Substitutions in an antibody Fv against ThiS

The target is ThiS, a thiamine biosynthesis protein from an Oceanospirillaceae bacterium.

Target sequence: MHIMLNAQPISTPDNVSLEAFLQQQSNLPDQFAIAVNQSFVAQSLYGATPLKNGDEIELLVPMQGG

Starting Fv, with each chain numbered sequentially: VH: EVQLVESGGGLVQPGGSLRLSCAASGFTFSDSDMHWVRQSPGKGLEWVARIDPEIGDTRYADSVKGRFTISADTSKNTAYLQMNSLRAEDTAIYYCSREKFFGPRSLDYWGQGTLVTVSS VL: DIQMTQSPILLSASVGDRVTITCRASQDNIKWVAWYQQRTNGSPRLLIYSSKRLQSGVPSRFSGSRSGTDFTLTISSLQPEDEADYYCQQLSSGSGTFGAGTKVEIK

Structure prediction before any mutation:
Amino acid sequence: MHIMLNAQPISTPDNVSLEAFLQQQSNLPDQFAIAVNQSFVAQSLYGATPLKNGDEIELLVPMQGG
Amino acid sequence: EVQLVESGGGLVQPGGSLRLSCAASGFTFSDSDMHWVRQSPGKGLEWVARIDPEIGDTRYADSVKGRFTISADTSKNTAYLQMNSLRAEDTAIYYCSREKFFGPRSLDYWGQGTLVTVSS
Amino acid sequence: DIQMTQSPILLSASVGDRVTITCRASQDNIKWVAWYQQRTNGSPRLLIYSSKRLQSGVPSRFSGSRSGTDFTLTISSLQPEDEADYYCQQLSSGSGTFGAGTKVEIK
Repeated sequence: MHIMLNAQPISTPDNVSLEAFLQQQSNLPDQFAIAVNQSFVAQSLYGATPLKNGDEIELLVPMQGG
Repeated sequence: EVQLVESGGGLVQPGGSLRLSCAASGFTFSDSDMHWVRQSPGKGLEWVARIDPEIGDTRYADSVKGRFTISADTSKNTAYLQMNSLRAEDTAIYYCSREKFFGPRSLDYWGQGTLVTVSS
Repeated sequence: DIQMTQSPILLSASVGDRVTITCRASQDNIKWVAWYQQRTNGSPRLLIYSSKRLQSGVPSRFSGSRSGTDFTLTISSLQPEDEADYYCQQLSSGSGTFGAGTKVEIK
């Protein structure tokens, strides 16, 4: 299936959780938060969040400019 | 500075109960999952339980499921481990630990541990 | 359930030696592996997270790597203060499996 990560399409096996998907990504930043289809997902729930074809994942880096 | 201080360990008979506390300071308590990890003689580190203090999600190792309950009180910045139906194999040093906030999971701060001895 | 098979159980080396400890995950979808140091009478201390990222305050002689299901902790030049037990861990939302540990002794 195909997942959008920060608007880039990524091919991944069917029936993966958000946690499995994130663990397969190289080059993740040291700190990040995740939204799936514009809804934030708590880190404790990554393994209980199934992904569907066409899901939009936003990887958000918690940095603020002065 | 991040600090975790365990308390509540002691000597208890098999079948007894004990409640451990982990007082946390130096970070936003509700942001981080809290863990209990134990270490017994003849074994290394063994993960016991996890709680997300913000939403209350909990997970347990199979060896303690049904006997132990992890909880958190965000008003006191404290995690707890209620241990019931204790067995000799539960004898260990119990550490609380903080999960790294955001990003790949790891346990970045640990307390000093509290000793639980289950003996008749 | 995920198993983490750690080797060796005991490693004896001299100051200045390059030391390597290996941990094998039972599943090929595991990349979030952490390494911990525990000195005698001490609490565990995080060294490496996400297989290869160095925790703040940890000396640069420590490094981690991954090749498939094999995860490696390396100490490039063993120091006297590195005498300790070392553990790998996979940590997921549902479990946190530790390896059995490696005791590193200074000759």

The site combines the target's helical residues E19, L22, Q23 and Q43 to L45 with a loop running from L28 to F32. The light chain mainly meets target E19, Q23 and D30. Heavy CDR-H2 covers target S44 and L45, while CDR-H3 reaches target Q43, E19 and the loop. All structures and binding outcomes here come from computational prediction rather than measurement. Each step modifies the incumbent, the best design so far.

1. The variant assessed is heavy D52L + light K31S, and its predicted binding is weaker than the starting design's. Heavy D52 hydrogen-bonds to target S44, while light K31 rests against target Q23 and bonds to it through the backbone. Leucine cannot replace the aspartate's bond, and serine offers less surface than lysine. Either loss could matter, but the variant has no reliable pose to inspect.

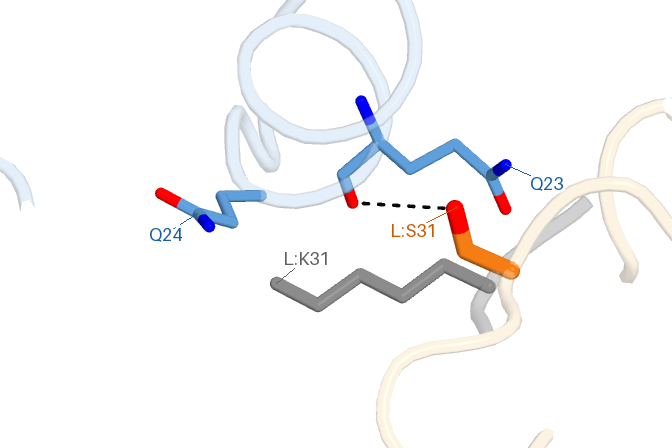
Light K31S, with the old side chain in gray, the new in orange, and target Q23 and Q24 in blue. The close-ups each come from a single predicted structure, whose polar contacts are dashed; the discussion ignores those that don't recur across predictions.

2. The light Y49W form is predicted to grip the target less tightly. This framework tyrosine lies against target D30 and hydrogen-bonds to it. The new contacts are uncertain, but a larger ring without the hydroxyl probably suits that carboxylate less well. Tyrosine stays.

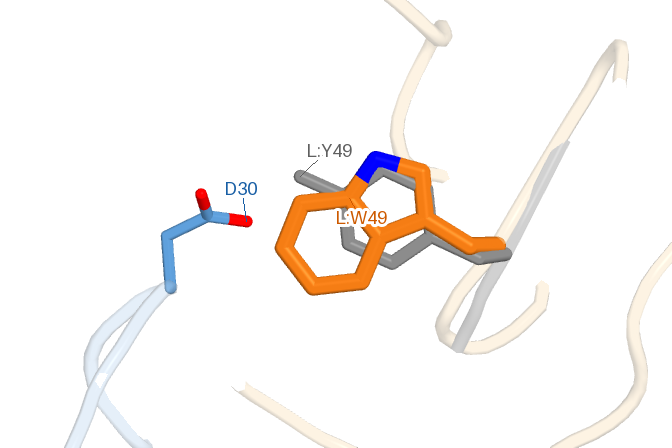
Light Y49W, laid onto the earlier design's pose, beside target D30.

3. The expected effect of heavy P104R + light S93D on affinity is detrimental. Heavy P104 sits against target F32, and light S93 hydrogen-bonds with target E19 and G47. The variant cannot be placed with confidence. Losing proline's rigidity may hurt, as may setting an aspartate near the acidic target E19, and neither substitution is kept.

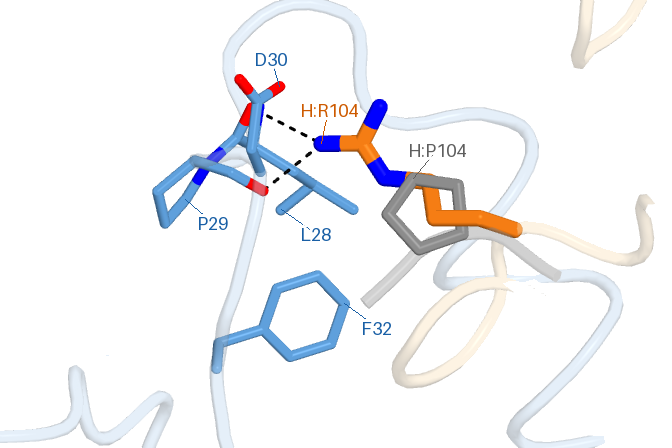
Heavy P104R with target L28, P29, D30 and F32.

4. The light K31R mutant is expected to bind more avidly than the incumbent, and replaces it. In CDR-L1, arginine makes the same backbone hydrogen bond and packing contact with target Q23 as lysine. Its broad guanidinium group may suit this glutamine-rich patch, but the contacts do not explain the gain.

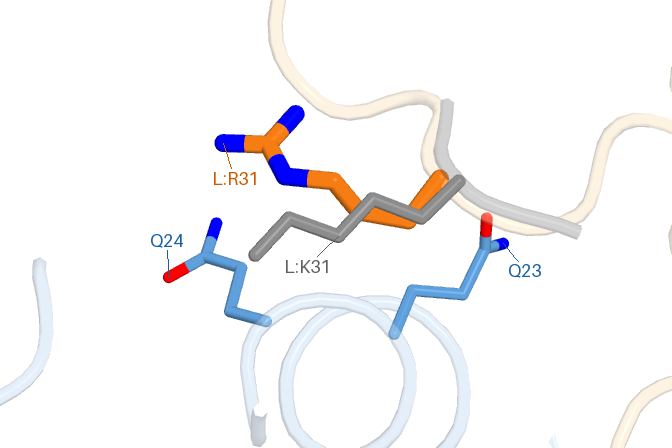
Light K31R with target Q23 and Q24.

5. As for light R31I, the Fv is modelled to bind far more loosely. Arginine lies along target Q23, whereas the isoleucine variant finds no dependable pose. Taken with lysine and the paired serine substitution, this suggests a preference for a long, flexible, positively charged side chain. Arginine stays.

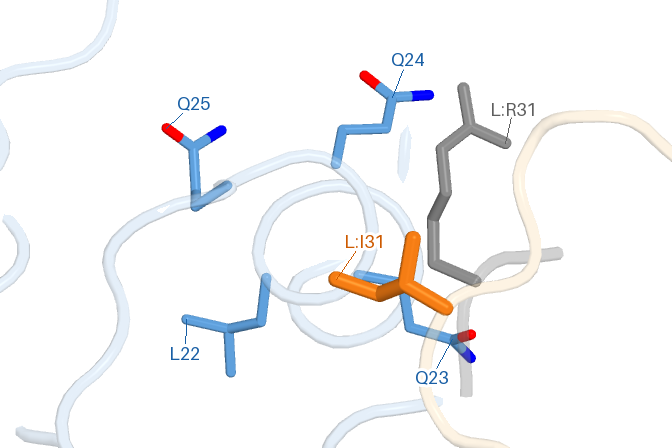
Light R31I with target L22, Q23, Q24 and Q25.

6. The heavy I55G variant is assessed here, and its computed binding is far weaker than the incumbent's. Heavy I55 gives CDR-H2 a hydrophobic contact with target L45. The new arrangement is unresolved, but glycine presumably forfeits that packing and may loosen the loop. Isoleucine is retained.

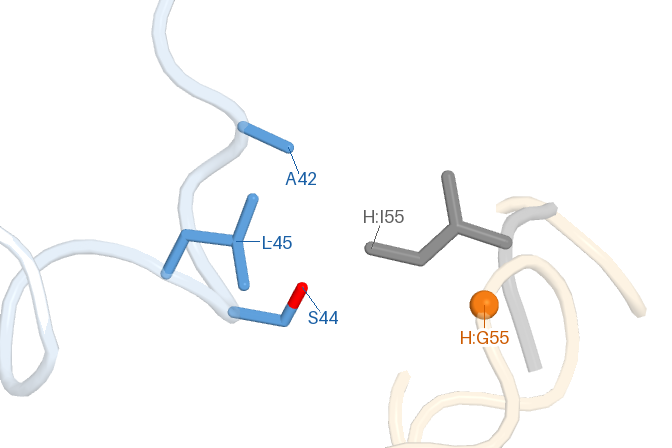
Heavy I55G with target A42, S44 and L45.

7. The heavy R50S form is predicted to hold the target less tightly, and is dropped. This CDR-H2 arginine only grazes target S44, and the variant's pose is uncertain, so direct contacts explain little. The long side chain may support neighbouring binder residues.

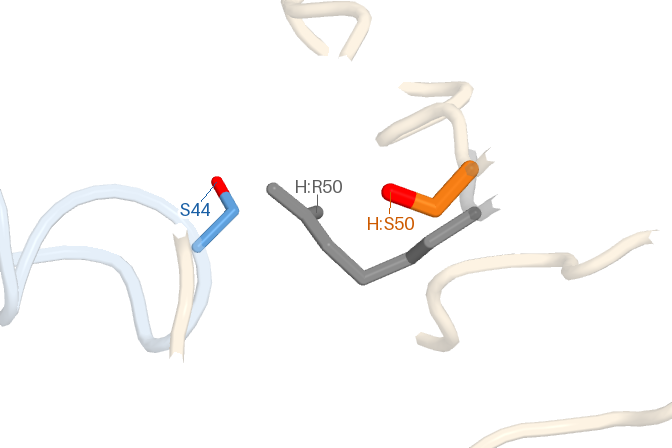
Heavy R50S with target S44.

8. The predicted effect of heavy R50Y + heavy I55W on affinity is strongly detrimental. Large aromatic rings replace the arginine near target S44 and the isoleucine against target L45, and no trustworthy pose emerges. Crowding is plausible, though neither ring can be singled out. The incumbent stands.

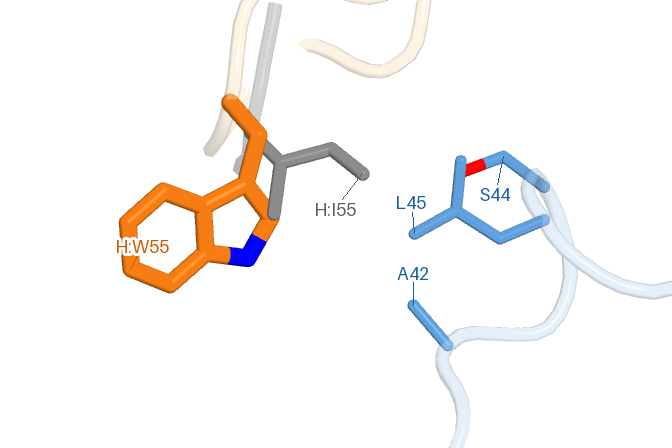
Heavy I55W, laid onto the earlier design's pose, with target A42, S44 and L45.

9. The heavy I55A + light N29T mutant is expected to bind less avidly than the incumbent. Heavy A55 loses the packing against target L45 and merely brushes target S44. In CDR-L1, light N29 skims target Q23 and Q24, whereas threonine forms a backbone hydrogen bond to Q24, which also gains a bond from light R31. These bonds apparently fail to offset the lost hydrophobic contact, and the pair is discarded.

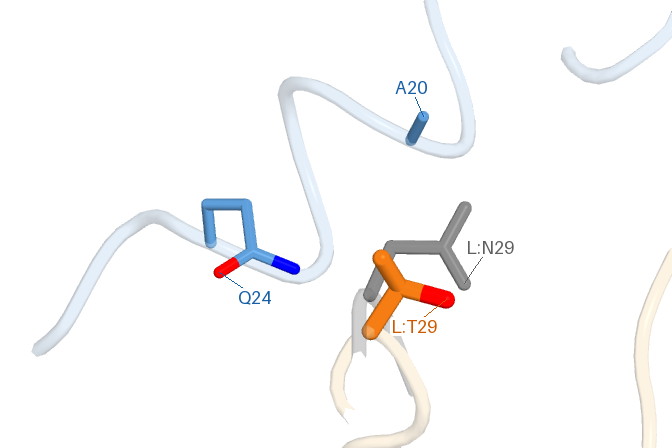
Light N29T with target A20 and Q24.

10. With heavy G103D, the Fv is modelled to bind more loosely. This CDR-H3 glycine hydrogen-bonds through its backbone to target Q43. The aspartate's placement is unclear, but it may strain the loop or bring negative charge too near target D30. Glycine remains.

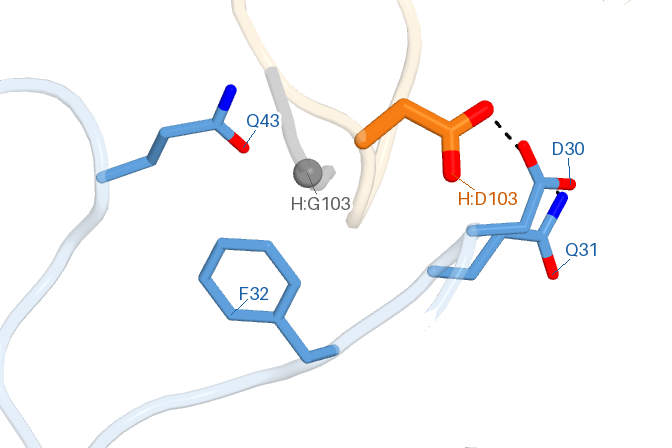
Heavy G103D with target D30, Q31, F32 and Q43.

11. The variant assessed is heavy F101P + light N29T, and its predicted binding is stronger than the incumbent's. Heavy F101 has only glancing contact with target Q31, and proline keeps this while also brushing target Q43. Light T29, like the asparagine, just skims target Q23 and Q24, without the bond seen in step 9. Proline might stiffen CDR-H3 usefully, but the contacts do not account for the gain or assign it to either substitution. Both are carried forward.

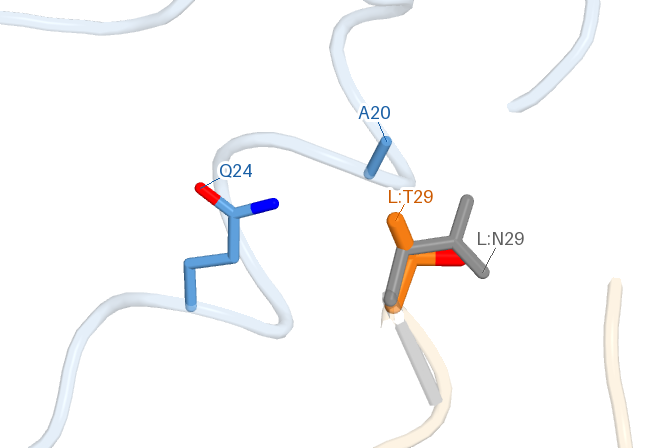
Light N29T beside target A20 and Q24.

12. The heavy F102G + light S93T form is predicted to grip the target less tightly. Heavy F102 leans on target Q31 and P62 and makes a backbone hydrogen bond to target Q43. Glycine trades these for a backbone-to-backbone bond with target F32. In CDR-L3, light T93 keeps serine's bonds, adding a side-chain bond to target E19 and packing against target G47. Lost bulk or added flexibility in CDR-H3 probably outweighs those additions, and the pair is dropped.

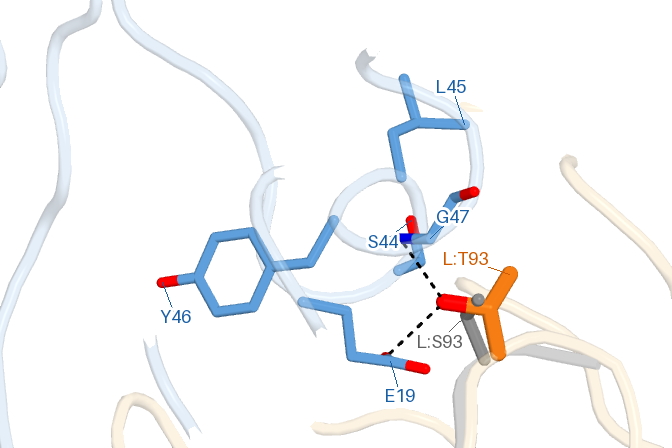
Light S93T with target E19, S44, L45, Y46 and G47.

13. The expected effect of heavy D52G + heavy R105N on affinity is severely detrimental. Heavy G52 gives up the hydrogen bond and close packing with target S44. Heavy N105 still bonds to target Q43 but loses arginine's packing there and its salt bridge with target E19. Heavy E99 and K100 gain contacts with target Q43, while heavy F102 loses its bond to that residue and light W32 its packing against target E19. Removing two charged anchors likely drives the decline, in unknown shares. Both original residues stay.

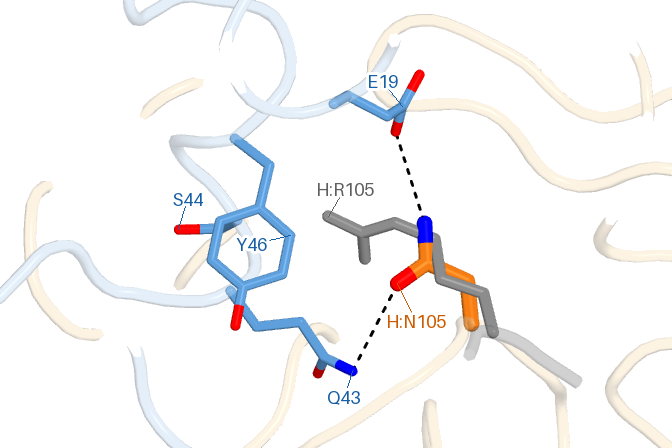
Heavy R105N with target E19, Q43, S44 and Y46.

14. The heavy D57G mutant is expected to bind far less avidly than the incumbent, and is set aside. Aspartate rests against target L45, whereas glycine makes no lasting contact. Heavy E99 and F102 also lose their hydrogen bonds to target Q43, and heavy F102 its packing against target Q31. This CDR-H2 side chain may therefore help seat the target against CDR-H3.

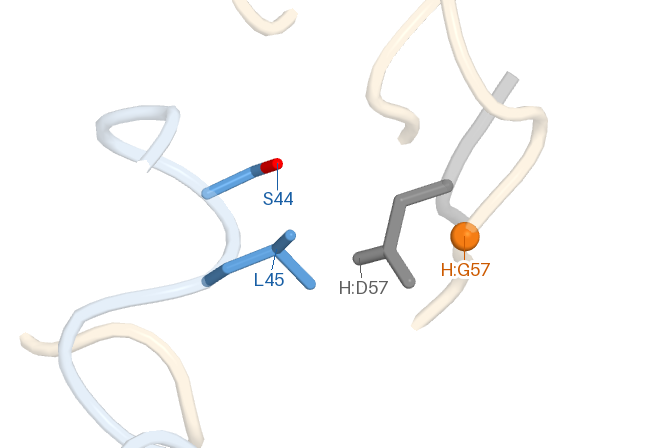
Heavy D57G with target S44 and L45.

15. As for heavy D33L + heavy F102M, the Fv is modelled to bind more tightly. In CDR-H1, heavy D33 scarcely reaches target S44, whereas leucine settles against it, and heavy R50 gains a hydrogen bond to that serine's backbone. Heavy M102 loses phenylalanine's contact with target P62 but keeps the packing against target Q31 and the backbone bond to target Q43. A closer fit around target S44 may explain the gain, though neither substitution is tested alone. Both are kept.

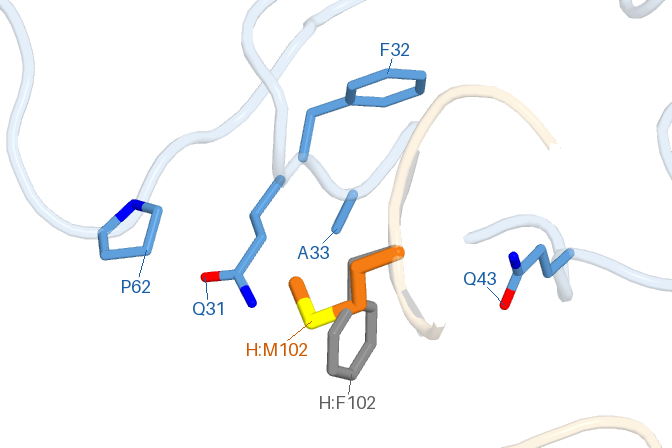
Heavy F102M with target Q31, F32, A33, Q43 and P62.

The best design overall carries heavy D33L + heavy F101P + heavy F102M + light N29T + light K31R. It has a confidently modelled interface and is predicted to bind far better than the starting Fv.

Final sequence: VH: EVQLVESGGGLVQPGGSLRLSCAASGFTFSDSLMHWVRQSPGKGLEWVARIDPEIGDTRYADSVKGRFTISADTSKNTAYLQMNSLRAEDTAIYYCSREKPMGPRSLDYWGQGTLVTVSS VL: DIQMTQSPILLSASVGDRVTITCRASQDTIRWVAWYQQRTNGSPRLLIYSSKRLQSGVPSRFSGSRSGTDFTLTISSLQPEDEADYYCQQLSSGSGTFGAGTKVEIK

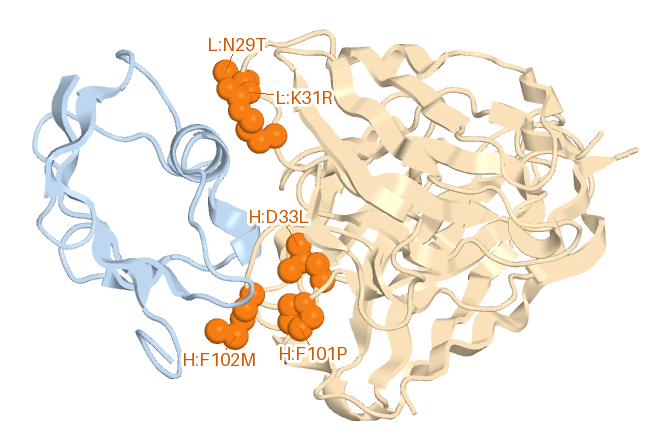
The whole final complex, with the target in pale blue, the binder in pale orange, and side chains that differ from the start as orange spheres.

Against this target, the predictions favor arginines opposite the acidic residues: heavy R105 at target E19, and light R53 at target D30 alongside the hydrogen-bonding light Y49. Around target Q23, they favor the aromatic light W32 and a long, positive side chain at light 31, with arginine the best tried.

Target Q43 and S44 are best served by polar partners in heavy E99, D52 and R50, with nonpolar packing from heavy L33. At target L45, the predictions favor a medium aliphatic side chain at heavy 55. They also favor keeping heavy D57, although its contact is not evident in the final interface. Target Q31 and F32 pair with the nonpolar heavy M102 and P104.

The predictions disfavor trimming contact side chains to glycine, shortening heavy R50, placing large rings at heavy 50 and 55 together, and introducing aspartate at heavy 103, isoleucine at light 31 or tryptophan at light 49. In the combinations tried, they favor preserving existing packing over exchanging it for extra hydrogen bonds.